The target is the Lamin Tail Domain from Hymenobacter.

Target sequence: MGIKIKHELGLSITSVENEKDNEEKVEKIFVKASRNVNLGDYLIYDATFDDDEGLSNRGRHVYRFPKCELAEGQRAVLRIEEGVRSPIPVTFGGKPGFRFYWGRKGPVINNGGDKLTLVEIKGSSVHTA

Starting binder, a 93-residue minibinder: QPFSYAHAERLSENVTVFLVRKREGGRESLDVLVLDSKTNRSATERFPLPSSASRSSGDSELSAEELRAALKFAEKHGFDDFEPLIAEALASR

Modelled complex:
Amino acid sequence: MGIKIKHELGLSITSVENEKDNEEKVEKIFVKASRNVNLGDYLIYDATFDDDEGLSNRGRHVYRFPKCELAEGQRAVLRIEEGVRSPIPVTFGGKPGFRFYWGRKGPVINNGGDKLTLVEIKGSSVHTA
Amino acid sequence: QPFSYAHAERLSENVTVFLVRKREGGRESLDVLVLDSKTNRSATERFPLPSSASRSSGDSELSAEELRAALKFAEKHGFDDFEPLIAEALASR
Repeated sequence: MGIKIKHELGLSITSVENEKDNEEKVEKIFVKASRNVNLGDYLIYDATFDDDEGLSNRGRHVYRFPKCELAEGQRAVLRIEEGVRSPIPVTFGGKPGFRFYWGRKGPVINNGGDKLTLVEIKGSSVHTA
Repeated sequence: QPFSYAHAERLSENVTVFLVRKREGGRESLDVLVLDSKTNRSATERFPLPSSASRSSGDSELSAEELRAALKFAEKHGFDDFEPLIAEALASR
């Protein structure tokens, strides 16, 4: 066993609702902060790739959060539908959080929610393995 | 154990390229993401990285291999605003 250097994100995807999984037929991505973060340091993208590299008709599937402070334990939902870019205060089980809109209708997830990648944006490459 | 992080390179007022290095099972790849914040247009593509490619935690500049991947991506997806910028950066290597 070697010494392990961890690079832990301050944000994680906790659940994904495909359009067929809810009555609203709106794709939703739920995130939660494991420490105080600024959501503007994070993006989500669809990393679904097949063996035919370089040939993709999936369109553009990148969402970068606007600046928004999220305290440890707070949650947010990203709705894949038209709406404003600014964060909207909401509650999750009585706790404060935020709602965001992608700004266009889906589909983005296409039943492949396990293919979403949440990424912290850094000015320099510091990584662990 | 798998992890992802992005290096961002701002190419113009509204266009940012994000490079996401991913490691899965000892193999590495580069996901190139382009986001135009003015139009909310974006595109992504994944490129395998050579096993001999060197990586530095402090390296802030794109490698020649990363620049060639970004150029191919820009040409394919018609991001005309930054093809010349990428080509110039590659030529300066």

All the structures here are models, and every call on whether a mutation strengthens, weakens or preserves binding comes from computation, not measurement.

The first design is F3L+K22D+R41K+K76Y, and the predicted verdict is detrimental. Of these binder residues, only Lys22 on strand 2 reaches the target, grazing Tyr45 and Thr117. The variant cannot be placed reliably, and such thin starting contacts don't explain why. The starting binder remains the best design so far.

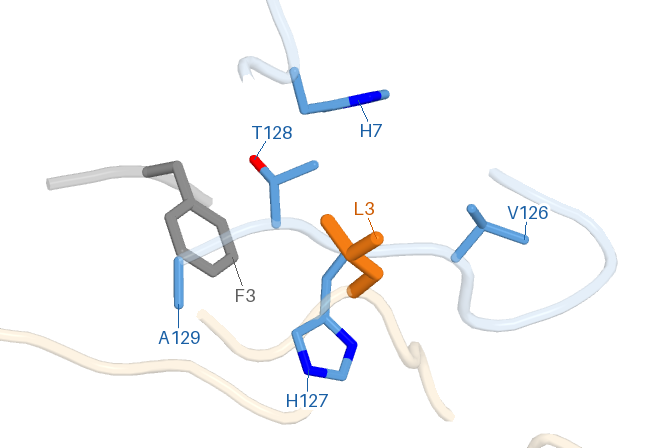
F3L overlaid on the earlier pose near target His7 and Val126 to Ala129, with the old side chain gray, the new one orange and target residues blue. In every panel, a dashed line is a polar contact in that particular model; only those that persist from model to model count as bonds in the text.

With H7F+R10Q on the binder, predicted binding is up. Both positions lie on strand 1, which already pairs with the target's Glu120 and Lys122 through the backbone of Ala6. Binder His7 only skimmed the target, whereas Phe7 rests against Lys122 and Gly123. Arg10 had no lasting contact, but Gln10 forms backbone hydrogen bonds with target Ser125 and His127 and leans on Val126. I infer that the strands now zip together over a longer stretch. Both mutations are carried forward.

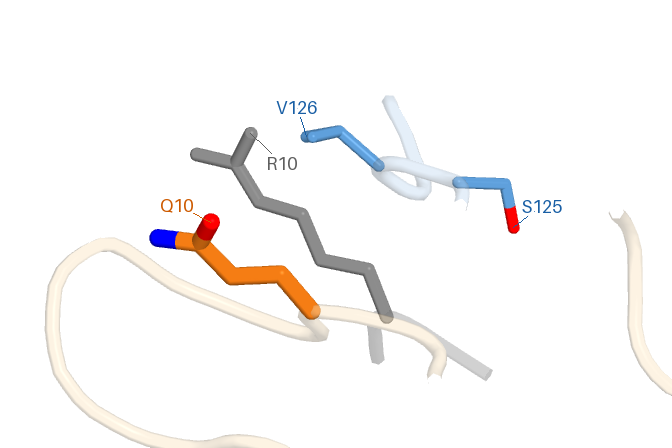
R10Q beside target Ser125 and Val126.

The short version for S42P+A89L is that predicted binding is much worse. Binder Ser42, on strand 4, hydrogen-bonds to the backbone of target Val62, and Ala89, on helix 2, lies against His127. Proline has no hydroxyl and suits strands poorly, while leucine may crowd the helix contact. Either could be why no dependable complex emerges, and neither is kept.

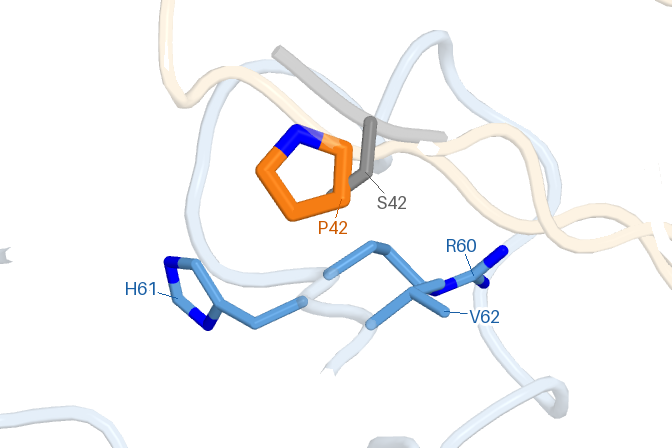
S42P overlaid on the earlier pose, with target Arg60, His61 and Val62.

The A6G+F18K variant shows far poorer predicted binding and has no trustworthy placement. Besides its backbone pairing, binder Ala6 touches target Val119 and Ile121, while Phe18 on strand 2 covers Leu43, Arg64 and Ile121. Glycine probably loosens the strand, and lysine would bring a positive charge to a greasy patch beside an arginine. Both are dropped.

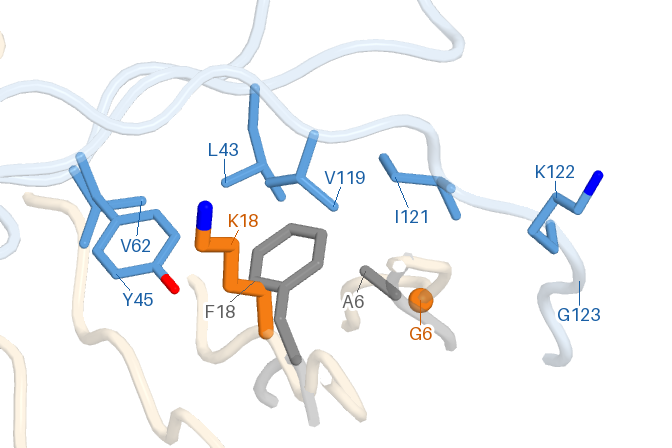
A6G and F18K overlaid on the earlier pose, with target Leu43, Tyr45, Val62, Val119 and Ile121 to Gly123.

The way I see it, F3Y+E9L+S60N+E88I is a large predicted loss for binding. These binder positions are peripheral: Glu9 meets target His127, Glu88 meets Ala129, Ser60 brushes Gly123 to Ser125, and Phe3 has no regular partner. The modelled docking becomes uncertain, the old contacts single out no cause, and the set is discarded.

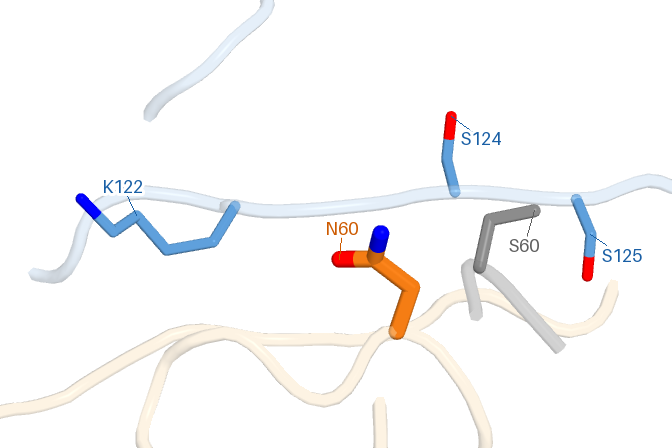
S60N overlaid on the earlier pose, near target Lys122, Ser124 and Ser125.

A6P+D31E+S37A is predicted to impair binding severely, and the model finds no convincing arrangement. Proline removes the amide hydrogen that binder Ala6 offers for strand pairing. On strand 3, binder Asp31 hydrogen-bonds to target Tyr45 and touches Phe49, a fit that the longer glutamate may overshoot. Binder Ser37 has no stable contact to lose. The best design so far still carries just H7F+R10Q.

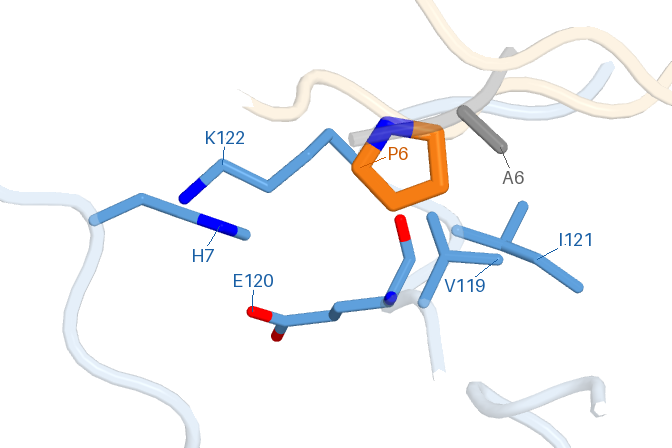
A6P overlaid on the earlier pose, with target His7 and Val119 to Lys122.

For Q10T+E61Q, the computed verdict is inconsequential. Binder Thr10 reproduces Gln10's backbone bonds to target Ser125 and His127 and its contact with Val126, as one might expect where the main chain does most of the work. In a binder loop, Gln61 gives up only a faint touch on target Ser125. Neither is adopted.

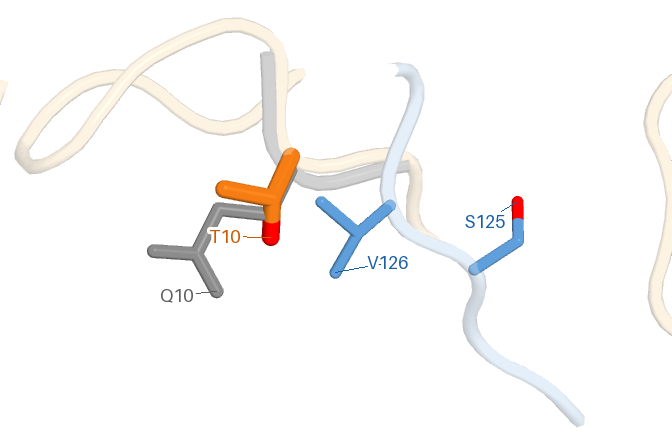
Q10T beside target Ser125 and Val126.

Putting F7L+E9Q on the binder sends predicted binding sharply down, with no reliable model of the complex. Binder Phe7 had been lying on target Lys122 and Gly123, and Glu9 on His127. A flat ring may cover the exposed backbone at a glycine better than leucine can, though the paired mutation leaves that unproven. Both are set aside.

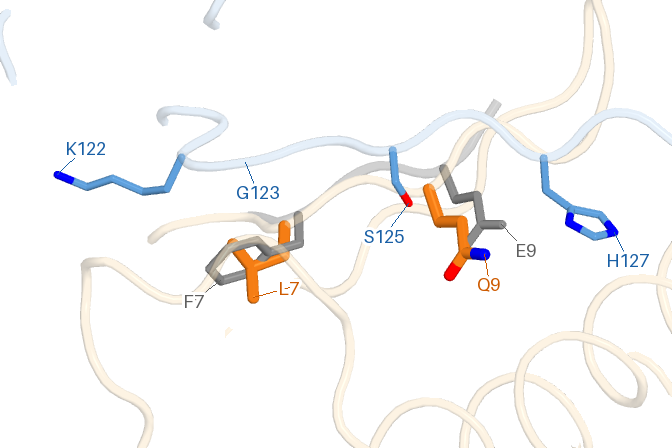
F7L and E9Q overlaid on the earlier pose, with target Lys122, Gly123, Ser125 and His127.

In short, F3P+E9V+S37E+E45F gives better predicted binding. Binder Pro3 settles against target Leu9, which Phe3 did not engage. Next to it, binder Tyr5 also reaches Leu9, and Ser4 gains a backbone bond to target Glu120, extending the pairing toward the binder's N terminus. Proline may help by stiffening that end.

Elsewhere, binder Glu37 forms a new salt bridge with target Arg85, and Phe45 meets Ser56 where the glutamate had only grazed Phe49. Binder Val9 lets go of target His127, and helix 2 loses its contacts with the target's tail. The credit can't be divided, and all four mutations enter the best design so far.

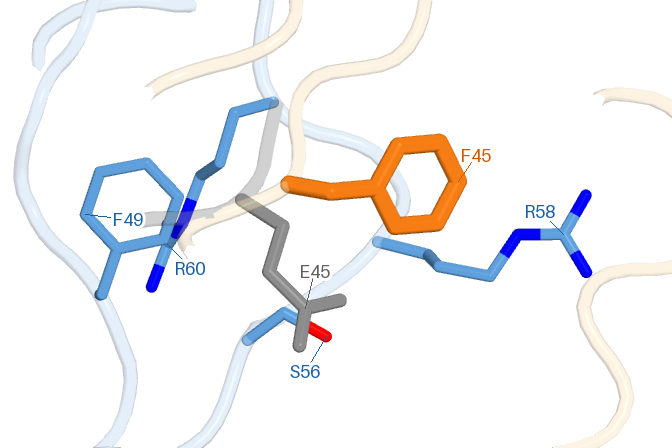
E45F with target Phe49, Ser56, Arg58 and Arg60.

The A6N+R27E+L35I variant shows much poorer predicted binding and cannot be docked with any certainty. Binder Arg27 has no persistent contact, and Leu35 only skims target Val62 and Arg64. I suspect position 6, in the paired strand, because asparagine favors strand geometry poorly and adds polarity near the target's hydrophobic side chains. Nothing is retained.

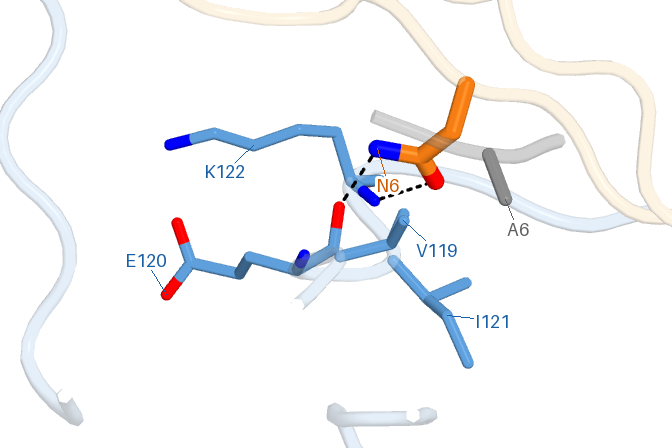
A6N overlaid on the earlier pose, with target Val119 to Lys122.

I read A6P+V9E as a large loss for predicted binding, and here the model shows the damage. Binder Pro6 touches target Val119, but Ala6's backbone bonds to Glu120 and Lys122 are gone. The Ser4 pairing and Pro3's contact with target Leu9 go too, while the restored binder Glu9 merely grazes His127. The strand seems to come unzipped around the proline, and the pair is rejected.

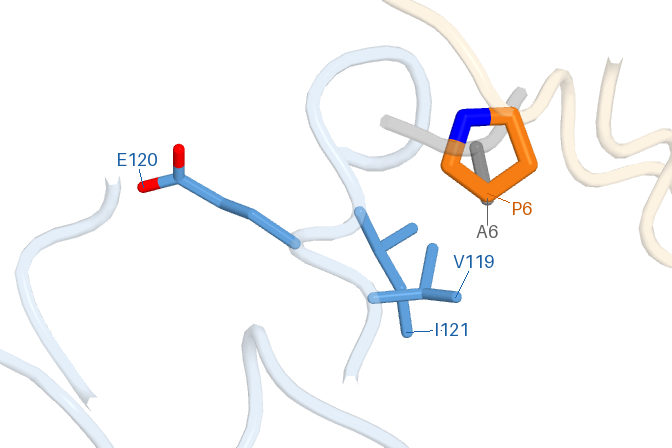
A6P beside target Val119, Glu120 and Ile121.

F18Y+T44I+F79W is predicted to improve binding. Binder Tyr18 keeps the ring's contacts with target Leu43, Arg64 and Ile121 and adds a hydrogen bond to Arg64, a good match for a patch that is part greasy and part polar. On strand 4, Ile44 retains threonine's contacts with target Tyr45, Phe49 and Arg60 and also reaches Ala47 and Val62, presumably filling that largely apolar surface better. Binder Trp79 loses the contact Phe79 had with target Arg58. The three go forward together.

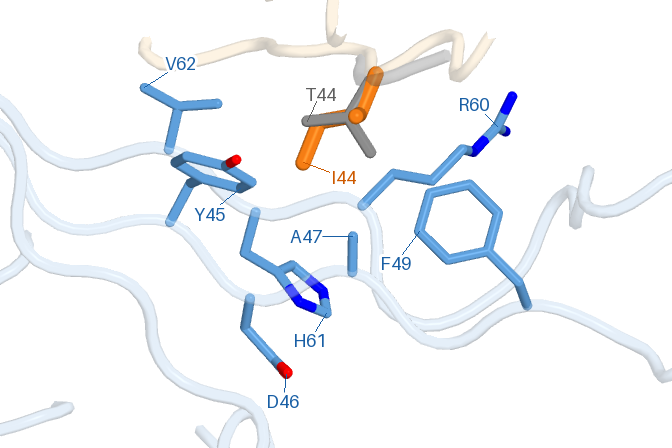
T44I among target Tyr45, Asp46, Ala47, Phe49 and Arg60 to Val62.

The predicted verdict on S4N+F45E is no real change. Binder Asn4 preserves serine's backbone bond to target Glu120 and its contact with Val119, and also touches Thr117. Binder Phe45 by now only brushes target Leu55, and glutamate is similarly marginal, so the ring seems to contribute little. The best design so far stands.

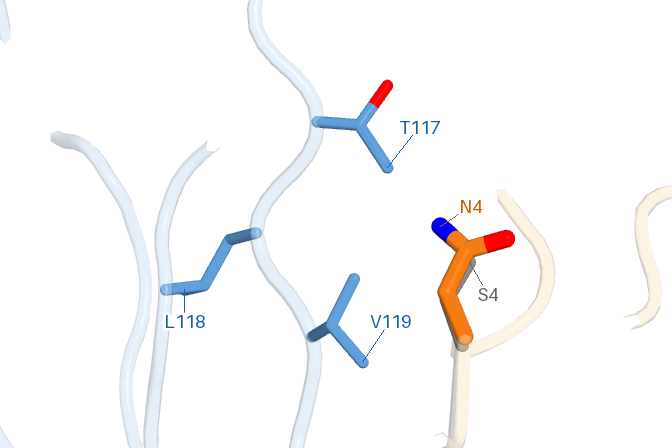
S4N beside target Thr117, Leu118 and Val119.

With P3L+A8S+K22S on the binder, computed binding is down, and each position gives something up. Binder Leu3 does not hold target Leu9 as proline did, and Tyr5 slips off it too. Binder Ala8 paired through its backbone with target Gly123 and Ser125, whereas Ser8 hardly meets that strand. Binder Ser22, much shorter than lysine, loses a hydrogen bond to target Thr117. None is carried forward.

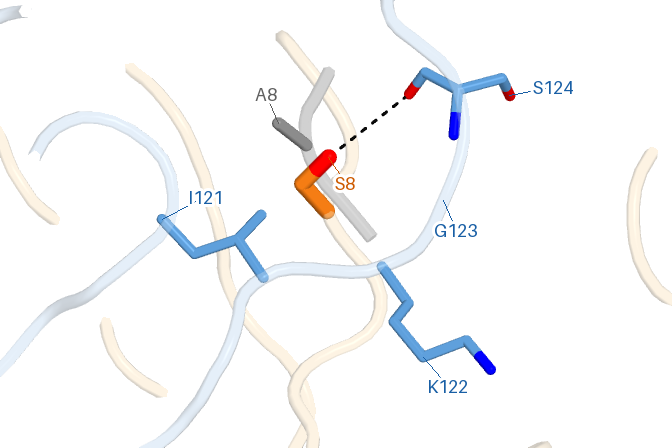
A8S beside target Ile121 to Ser124.

The upshot of A6E+Y18H+F73T is far worse predicted binding, with the binder shifting on the target. Binder Glu6 sits against target Val119 and Ile121, an awkward place for a charge. It hydrogen-bonds to the Lys122 backbone, but the pairing of both positions 4 and 6 with Glu120 is lost. Binder His18 keeps target Leu43 and Ile121 but releases Arg64, which now forms a salt bridge with binder Glu37. Position 73, in helix 1, stays out of the interface. The variant is dropped.

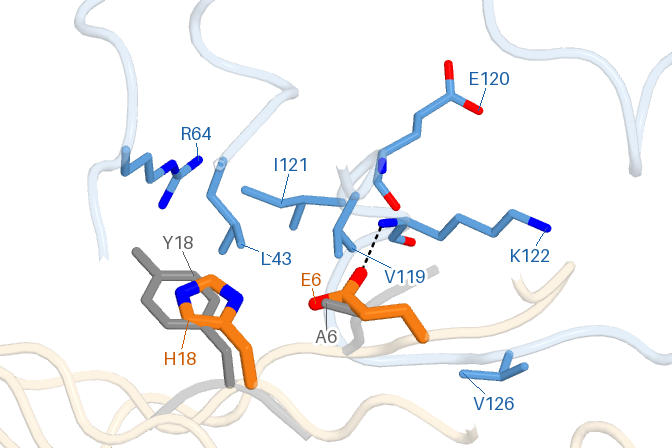
A6E and Y18H with target Leu43, Arg64, Val119 to Lys122 and Val126.

The Y5I+K76R+E88H variant shows poorer predicted binding. Binder Tyr5 spans target Leu9, Glu120 and Lys122, while Ile5 touches His7 and Lys122 and lets the others go. The binder's helical positions 76 and 88 make no lasting contact before or after, so the loss of the broad ring is the likeliest explanation. Tyr5 stays, as do the two helix residues.

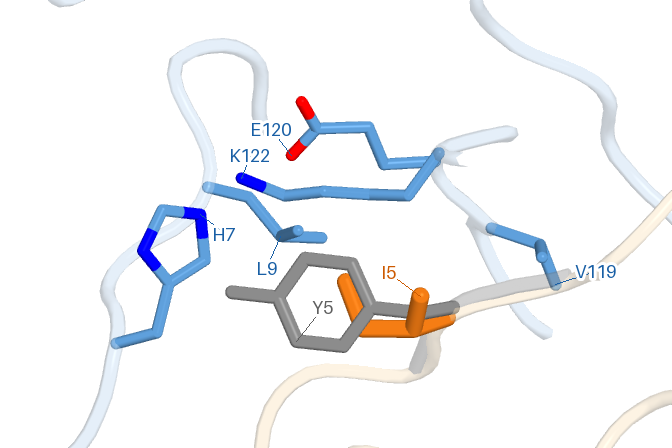
Y5I with target His7, Leu9, Val119, Glu120 and Lys122.

To my eye, A6K+F7I+A43G+R46E is a heavy predicted loss, leaving no credible bound arrangement. On strand 1, a long charged lysine replaces the alanine beside target Ile121, and isoleucine replaces the ring lying along Gly123 to Ser125. On strand 4, glycine may add flexibility near target Arg60, and binder Arg46 no longer offers its side chain to Phe49. Any of these could matter, and all are discarded.

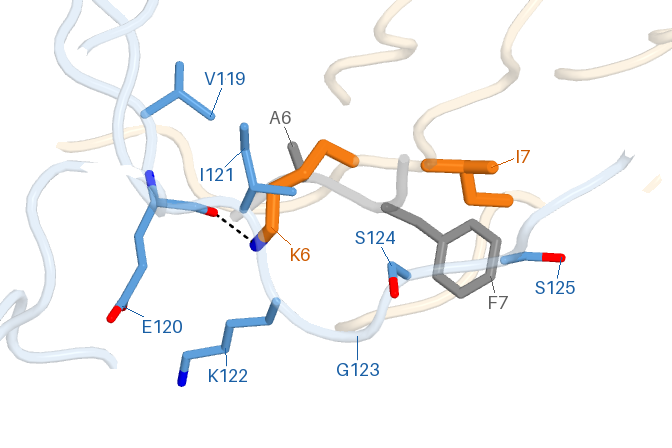
A6K and F7I overlaid on the earlier pose, with target Val119 to Ser125.

Q1L+V20T+S42T+F45W is expected to impair binding. Binder Val20 bridges target Tyr45 and Val119, but the more polar Thr20 keeps only Tyr45. Binder Ser42 hydrogen-bonds to the backbone of both Arg60 and Val62, whereas Thr42 misses the Val62 bond. The Arg85 salt bridge also goes. Binder Trp45 makes firmer contact with target Leu55, apparently without compensating, and position 1 remains unengaged. None is kept.

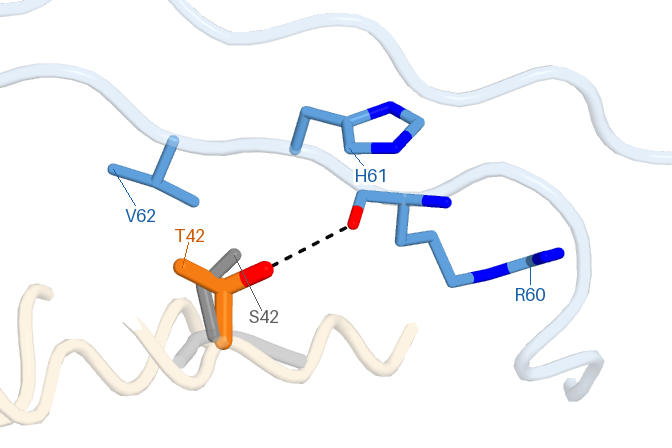
S42T beside target Arg60, His61 and Val62.

For F45E+S54L, the computed verdict is beneficial. Binder Glu45 gives up a slight touch on target Leu55, and loop position 54 has no regular contact as either serine or leucine. Elsewhere, binder Ala89 regains target His127 and Ala6 loses Ile121. F45E was neutral alongside S4N, which hints at S54L, but the contacts don't explain the gain. Both are kept.

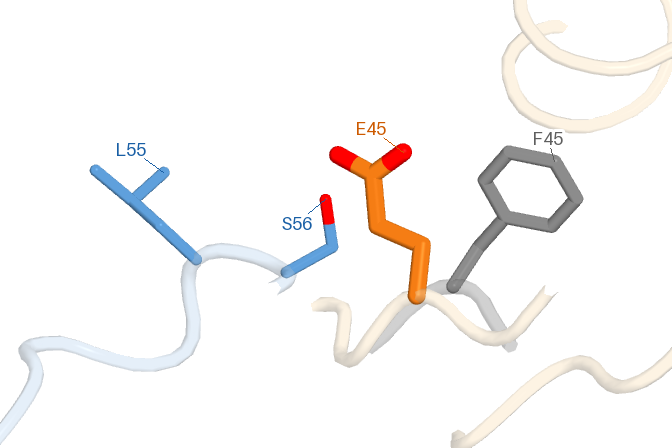
F45E near target Leu55 and Ser56.

That last design is the overall best, with a confidently modelled interface and far better predicted binding than the start. It carries F3P+H7F+E9V+R10Q+F18Y+S37E+T44I+S54L+F79W, with position 45 back at its original glutamate.

Final binder: QPPSYAFAVQLSENVTVYLVRKREGGRESLDVLVLDEKTNRSAIERFPLPSSALRSSGDSELSAEELRAALKFAEKHGWDDFEPLIAEALASR

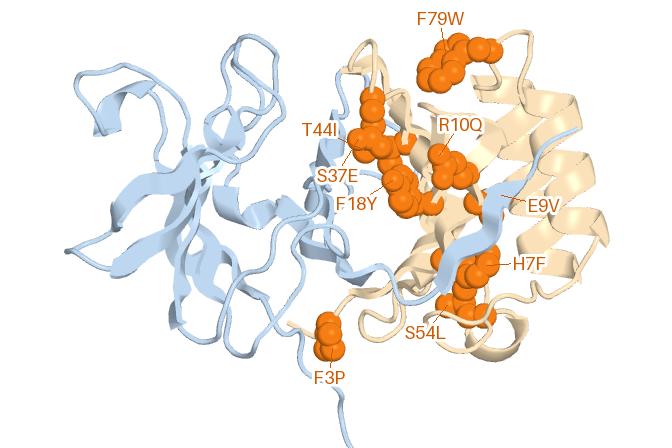
The whole final complex, with the target pale blue, the binder pale orange and the side chains that differ from the start as orange spheres.

What the predictions favor above all is an unbroken binder strand paired with the target from Glu120 to His127, through the backbones of binder positions 4, 6, 8 and 10. Alanine suits positions 6 and 8, while 4 tolerates serine or asparagine and 10 glutamine or threonine. Between them, the favored side chains are aromatic: Tyr5 over target Leu9, Glu120 and Lys122, and Phe7 along Gly123 to Ser125. Pro3, just ahead of the strand, adds contact with target Leu9.

The models also favor hydrophobic cover for the target's Leu43, Tyr45, Phe49, Val62, Val119 and Ile121, supplied largely by binder Tyr18, Val20, Leu33, Leu35 and Ile44. Well-placed polar groups accompany it: binder Tyr18 bonds to target Arg64, Asp31 to Tyr45, Glu37 to Arg85, Ser42 to the backbone of Arg60, and Asn40 to the backbone of Trp102 and Gly103.

The things to avoid, bearing in mind that mutations always came in groups, are proline within the contacting strands, glycine or polar and charged side chains at binder position 6, aliphatic replacements for the rings at 5 and 7, lysine or histidine at 18, and added polarity at 8 or 20. A large ring at binder position 45 appears to be unnecessary.